# Side-chain recognition between a minibinder and a DUF3052 protein

The target was a DUF3052 domain-containing protein from Aeromicrobium.

Target sequence: MSTDVTNAEKLRISDGFVVWVIGTTVEETSLLDPMPEGAEMIETRDEEEPEPVDAAILFADERTQLADSFDEVLPQLGSIPVVWVAFPVHDDQIGEDAIQELVADYGWYAVESILLDDSFAALRIEQE

Starting binder sequence: MSFDEANRLSLEARAAYRALKQSIKENGGSPEQRARLEELKALWFLRHDQMRVAFAEQERANQ

A model of the two together, with the target as the first chain:
């Protein structure tokens, strides 16, 4: 029996959304399949004429990686309505509390936590 | 306006913009066509902003 709820739906990705994936591998991007109709994944943004991005997902399996990614992309995150940090659930190197502590240093805070599968969870963050 | 309606309108505007942009890239563009491209971009960005507002309102209602 199908649940009909995909990981993309749990992540609030809708039809036609442009999803910016940061710090990921090919295997991690498969977590988003199937994507909604017309939705796109991008790994880089055009700096001169950037098109709107509807969601960003920062994949991180340790704290230093997350901090480095956040430092790099922070100026671009405030205009993106849906921002997640995806992380492995079985890894002592990174977890929900560590992520909340790290993003708080940048003025961001966690608002929602979900499970993607047995191996990964995601924490939605907002700027305030 | 509902999120679904706002998103549909945004995507229609994006498709129109992208189609003209591709046509200009392939065939060259007159000053009139380039001015029209800027009009389509502005419409798309307006619709996209409206979609973002509708999305945020939907999220607050679900709290």
């Amino acid at each position: 029996m199908s649940t009909d709820v995909t990981n993309a739906e749990k992540l609030r990705i809708s039809d036609g959304f442009v999803v910016w994936v940061i710090g990921t591998t090919v295997e991690e991007t498969s977590l988003l399949d199937p994507m909604p109709e017309g939705a796109e994944m991008i790994e880089t943004r055009d700096e001169e004429e950037p098109e709107p991005v509807d969601a960003a997902i920062l994949f991180a399996d340790e704290r230093t990686q997350l901090a480095d990614s956040f430092d790099e992309v922070l100026p671009q995150l405030g205009s993106i309505p849906v921002v997640w940090v995806a992380f492995p659930v079985h890894d002592d190197q990174i977890g929900e509390d560590a992520i909340q502590e790290l993003v708080a240093d940048y003025g961001w805070y966690a608002v929602e936590s979900i499970l993607l599968d047995d191996s990964f969870a995601a924490l939605r963050i907002e700027q305030e | 306006m509902s999120f679904d309606e706002a998103n549909r309108l945004s995507l229609e505007a994006r498709a129109a913009y992208r189609a003209l942009k591709q046509s200009i890239k392939e065939n060259g563009g007159s000053p009139e066509q380039r001015a029209r491209l800027e009009e389509l971009k502005a419409l798309w960005f307006l619709r996209h902003d409206q979609m973002r507002v509708a999305f945020a309102e939907q999220e607050r209602a679900n709290q």

All structures and outcomes here were predicted rather than measured, and real binding may differ.

## Along the first helix

The first step, Arg14Ile, replaced a binder arginine that hydrogen-bonded to the backbone of target Gly16. Against the starting design, the initial reference, it was computed to be strongly unfavorable. The variant could not be placed reliably, perhaps because isoleucine lacks arginine's reach and hydrogen-bond donors.

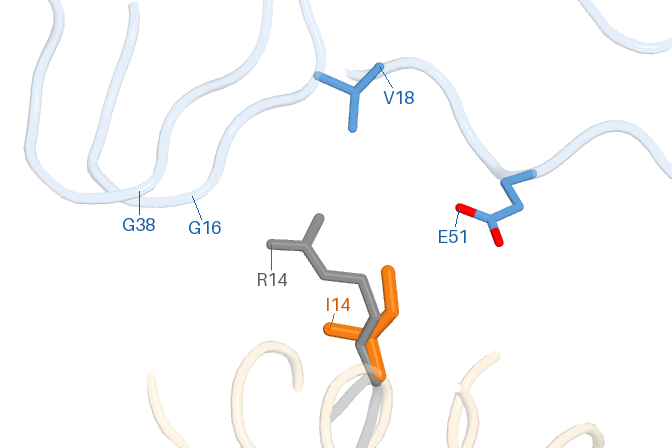
Arg14Ile overlaid on the reference pose, with the old side chain gray, the new one orange, and target Gly16, Val18 and Glu51 blue. Only one of the repeated predictions is pictured each time, with dashes for its possible hydrogen bonds; only those that persist from model to model count as bonds in the text.

Tyr17Arg changed a binder tyrosine that only grazed target Glu51. This swap was computed to be very unfavorable and left no dependable binding geometry. Arginine might seem suited to a neighboring glutamate, and the faint original contact did not explain the loss.

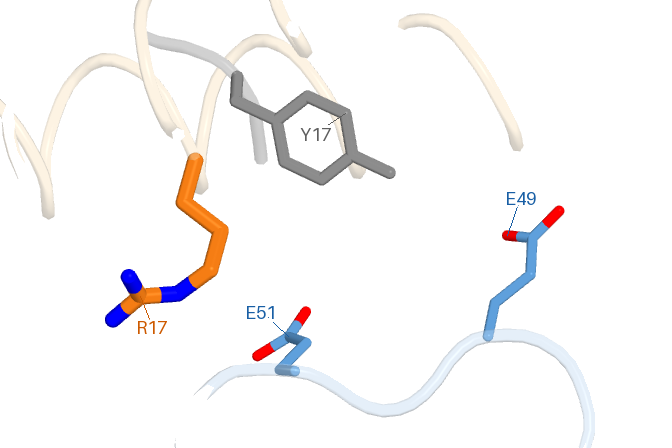
Tyr17Arg superposed on the reference pose near target Glu49 and Glu51.

Phe3His altered a binder ring resting against target Ser14 and Phe17. The computed effect was highly unfavorable, and the binder's position became uncertain. Histidine, smaller and more polar, was probably a poorer partner for the target's phenyl ring.

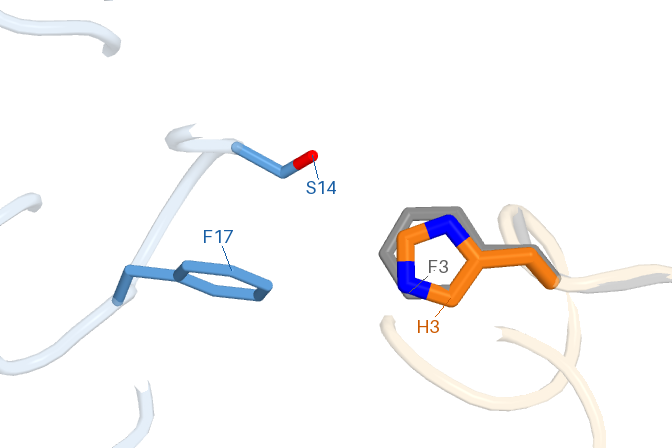
Phe3His overlaid on the reference pose beside target Ser14 and Phe17.

Tyr17Glu put an acid where the binder tyrosine brushed target Glu51. It too was computed to be strongly unfavorable, so the starting design remained the reference. No reliable arrangement emerged. Repulsion may have contributed, but since both charges fared badly, loss of the ring was the simpler inference.

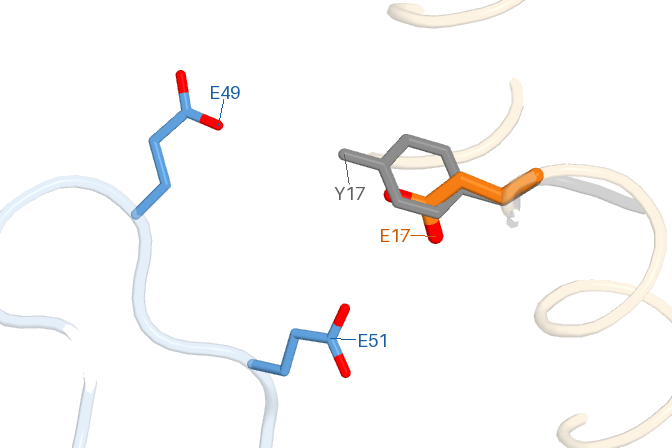
Tyr17Glu set on the reference pose, with target Glu49 and Glu51.

## Basic side chains at the target backbone

On the binder's second helix, Arg52Lys replaced an arginine that hydrogen-bonded to the backbone of target Ser79 and lay against Ser79 and Pro81. The swap was computed to be favorable and entered the reference. Lysine kept the bond and the Pro81 contact but no longer packed against Ser79. Its smaller charged tip may have fitted more easily, though no new contact explained the gain.

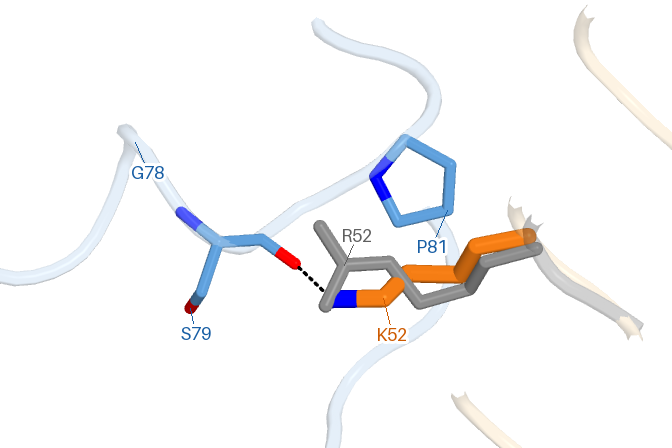
Arg52Lys beside target Gly78, Ser79 and Pro81.

Arg14Lys made the same exchange at the binder arginine bonded to the backbone of target Gly16. Here it was computed to be unfavorable and was not kept. Lysine formed a salt bridge with target Glu40 instead, suggesting that charge alone could not replace arginine's broad array of donors.

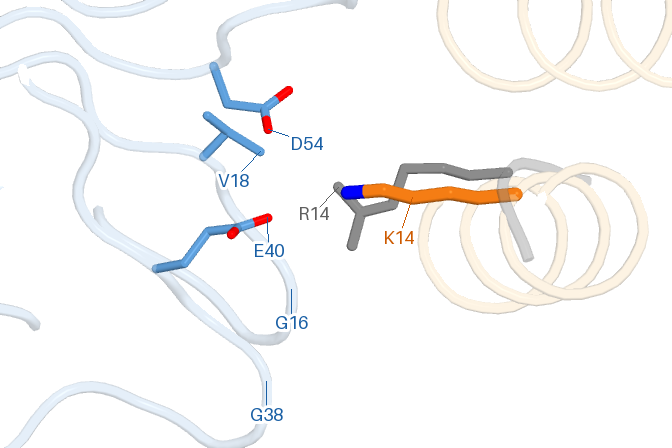
Arg14Lys among target Gly16, Val18, Glu40 and Asp54.

Arg14Asn offered a neutral amide in place of that same backbone-binding arginine. Computed to be very unfavorable, it was dropped. The complex had no trustworthy arrangement; asparagine can donate hydrogen bonds, but probably lacked the necessary length and charge.

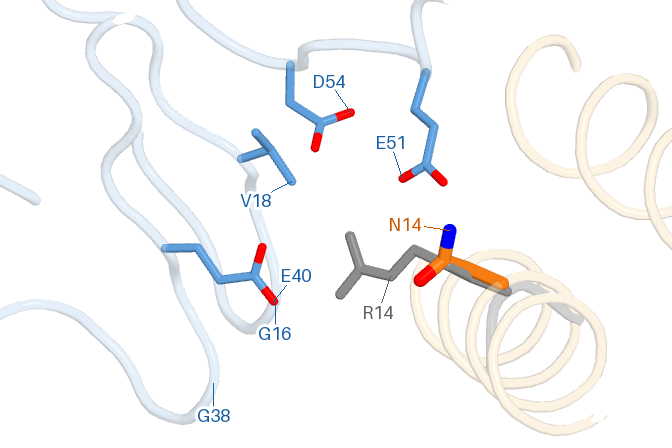
Arg14Asn overlaid on the reference pose near target Gly16, Glu40, Glu51 and Asp54.

## Around target Pro52

Trp44Leu reduced a bulky binder side chain lying against target Glu51 and Pro52. The step was computed to be favorable and gave a new reference that also carried Lys52. Leucine touched only Pro52. Meanwhile, binder Arg14 traded its Gly16 bond for three target partners: packing against Val18, a salt bridge with Glu51 and a hydrogen bond to the Pro52 backbone. Binder Phe55 lost contact with target Phe17. Removing the indole plausibly made room for the arginine to reach this acidic loop.

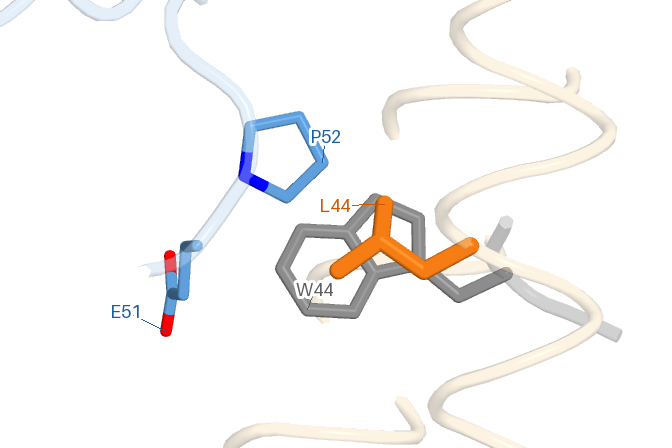
Trp44Leu next to target Glu51 and Pro52.

Leu44Pro then replaced the binder leucine resting on target Pro52. The result was computed to be strongly unfavorable, and leucine stayed. Proline still touched Pro52, as binder Arg14 now did through packing, but the arginine lost its target Val18 contact and Glu51 salt bridge, and binder Phe3 left target Ser14. Lacking a backbone NH, proline probably distorted the second helix.

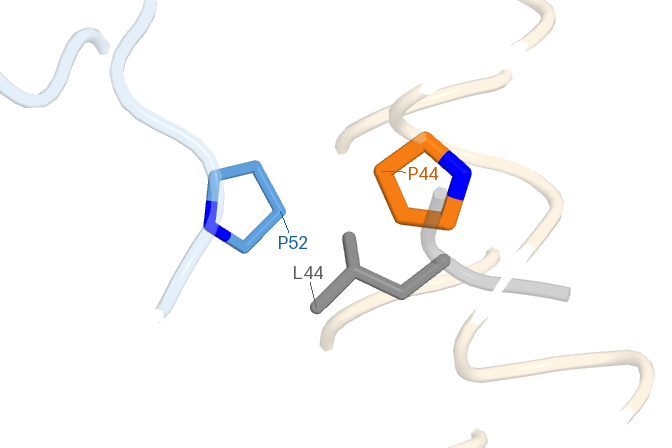
Leu44Pro against target Pro52.

His48Tyr changed a binder histidine nestled among target Pro52, Val53 and Pro81, with hydrogen bonds to Asp54 and the Val53 backbone. It was computed to be highly unfavorable and was discarded. No convincing placement remained, possibly because the longer phenol could not reproduce the compact imidazole's bonding geometry.

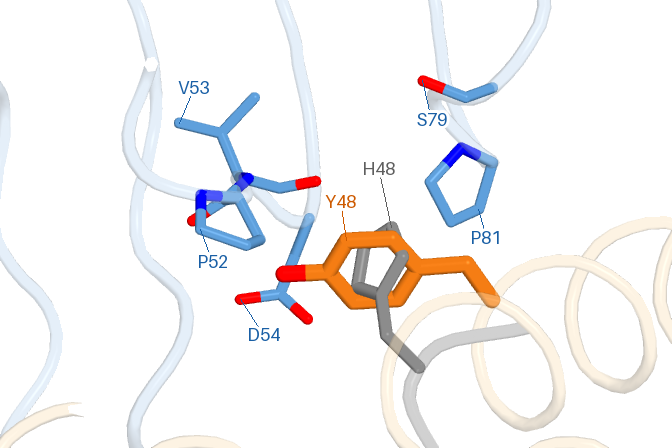
His48Tyr among target Pro52, Val53, Asp54 and Pro81.

## Around target Gly16 and Phe17

Asn7Ser shortened a binder residue that hydrogen-bonded to the backbone of target Asp15 and leaned on Phe17. The computed outcome was unfavorable, leaving the reference unchanged. Serine only skimmed Phe17 and was apparently too short for the bond. Binder His48 gained packing against target Asp54, while binder Phe3 and Met51 lost target Ser14 and Pro81, respectively.

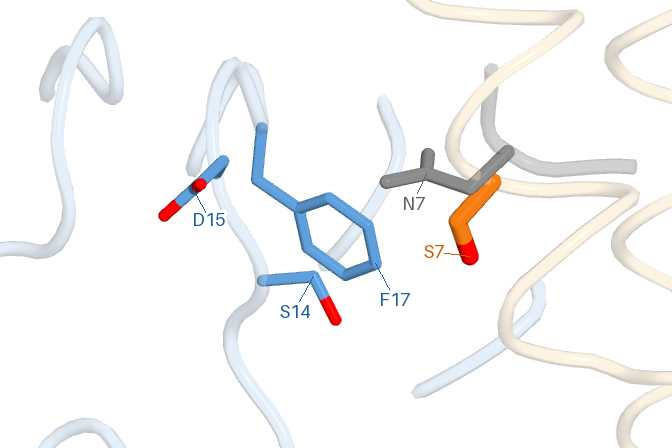
Asn7Ser near target Ser14, Asp15 and Phe17.

Met51Phe introduced a ring where the binder methionine touched target Phe17, Asp54 and Pro81. This was computed to be very unfavorable, so methionine was retained. The ring kept Phe17 and Pro81 but lost Asp54, and binder Phe3 parted from target Phe17. A rigid ring may have crowded a space that suited a flexible chain.

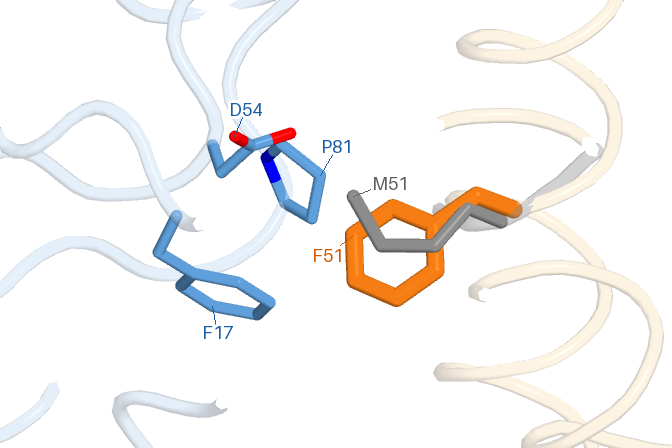
Met51Phe with target Phe17, Asp54 and Pro81.

Phe3Met made the reverse exchange at the binder ring covering target Ser14 and Phe17. It was computed to be strongly unfavorable and was set aside. Methionine held only Phe17; binder Lys21 also lost a salt bridge with target Glu49, and binder Met51 lost target Pro81. Hydrophobicity without a flat ring seemed insufficient.

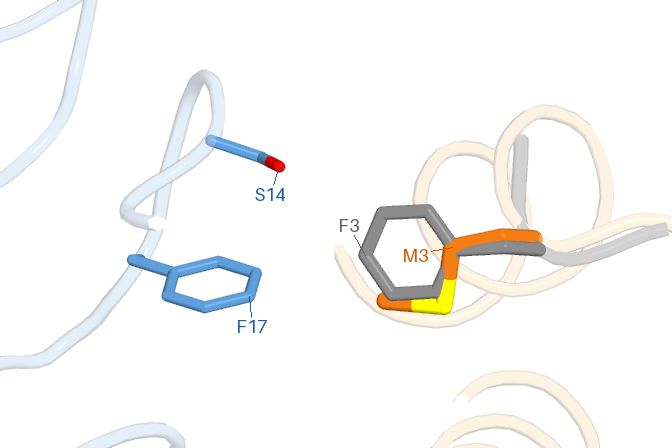
Phe3Met beside target Ser14 and Phe17.

Leu11Val trimmed the binder side chain lying over target Gly16. Computed to be favorable, it joined Leu44 and Lys52 in the reference. Valine kept the same contact, so the cause was unclear. Because glycine leaves its backbone exposed, a shorter partner may have sat more comfortably against it.

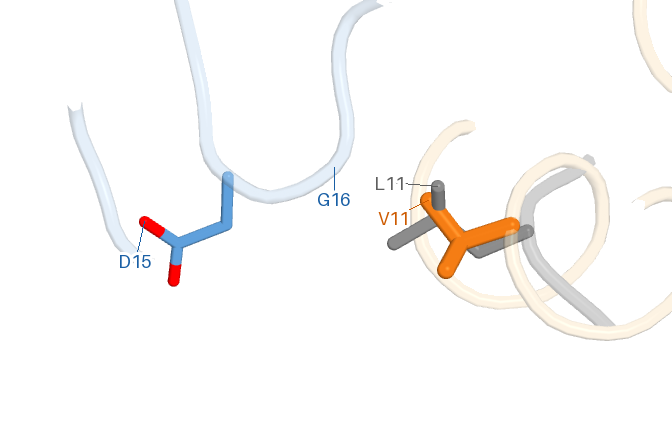
Leu11Val near target Asp15 and Gly16.

Phe3Gln placed an amide where the binder ring met target Ser14 and Phe17. The swap was computed to be highly unfavorable and went no further. Glutamine made only glancing contact with Ser14, presumably lacking the nonpolar face needed for Phe17.

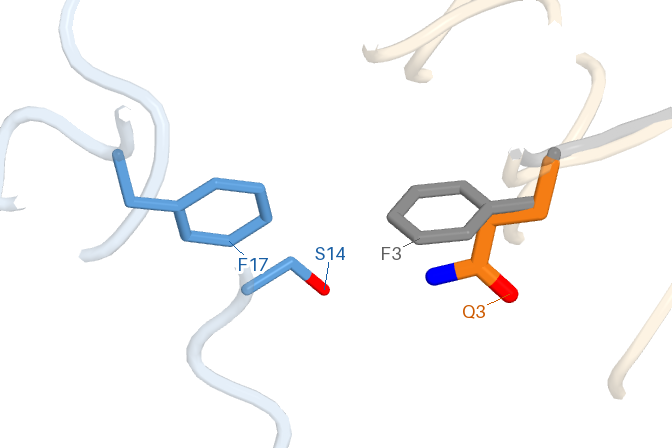
Phe3Gln with target Ser14 and Phe17.

## The two ends of the first helix

Lys21His changed a binder lysine that now only brushed target Glu49. Its effect was computed to be about neutral, and the reference stood. Histidine found no lasting partner, consistent with a peripheral position that contributed little.

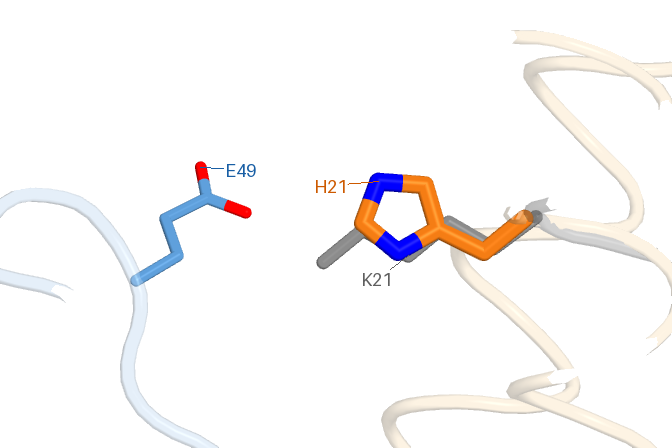
Lys21His near target Glu49.

Tyr17Ile removed a binder ring that by now rested on target Glu51. The step was computed to be unfavorable, so tyrosine stayed. Isoleucine made no persistent contact, and others along the helix shifted. Binder Asn7 bonded to target Ser14 instead of Asp15, binder Val11 reached target Phe17, binder Arg18 bonded to the target Gly16 backbone, and binder Phe3 lost both its partners. The tyrosine may therefore have helped position the whole helix.

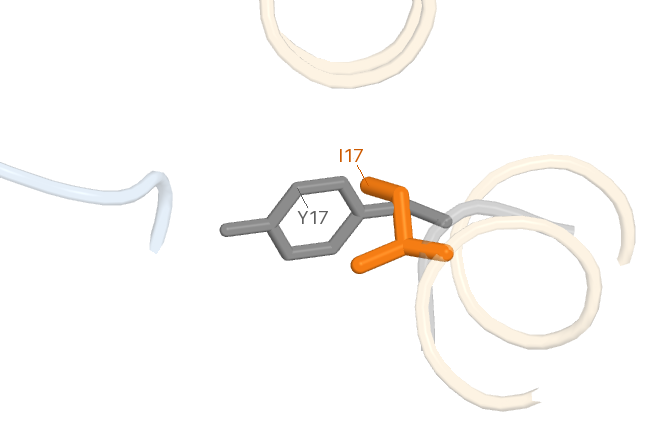
Tyr17Ile with the old binder overlaid on the new pose and no target residue near enough to draw.

Phe3Val shrank the binder side chain against target Ser14 and Phe17. It was computed to be strongly unfavorable and was not adopted. Valine had no stable target contact. Binder Phe55 gained target Phe17, but binder Arg18 lost packing against target Glu51, and target Asp54 lost its bond to binder His48 and its contact with binder Met51. Again, the phenyl ring appeared to steady distant parts of the interface.

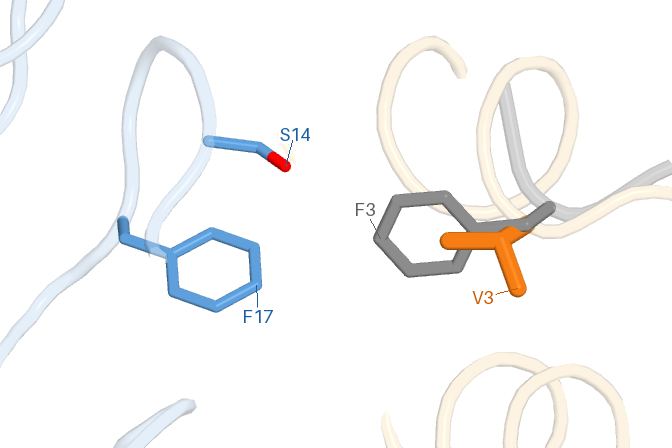
Phe3Val beside target Ser14 and Phe17.

## The interface as a whole

The best design was Leu11Val/Trp44Leu/Arg52Lys, a combination computed to be strongly favorable relative to the start.

Final binder sequence: MSFDEANRLSVEARAAYRALKQSIKENGGSPEQRARLEELKALLFLRHDQMKVAFAEQERANQ

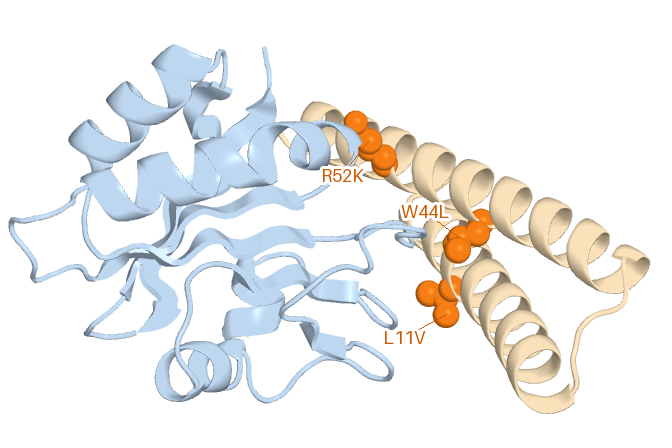
The final complex, with the target pale blue, the binder pale orange and the Leu11Val/Trp44Leu/Arg52Lys side chains as orange spheres.

The predictions favored a binder that surrounded target Phe17 with a phenyl ring at position 3, a backbone-bonding amide at 7 and a flexible methionine at 51. For the target's acidic stretch from Glu51 to Asp54, they favored arginine at binder position 14, tyrosine at 17 and histidine at 48. Smaller side chains were preferred at three binder sites: valine at 11 over target Gly16, leucine at 44 against target Pro52, and lysine at 52, finally bonded to the target Gly78 backbone.

Other contacts were present but untested. Binder Arg18 formed salt bridges with target Glu40 and Glu51, binder Glu59 did so with target Arg12 and Arg124 despite lying near target Glu112, and binder Phe45 and Phe55 added packing.

The predictions argued against replacing the binder's rings at 3 and 17, shortening its donors at 7 and 14, placing larger rings at 48 or 51, or putting proline into the helix at 44.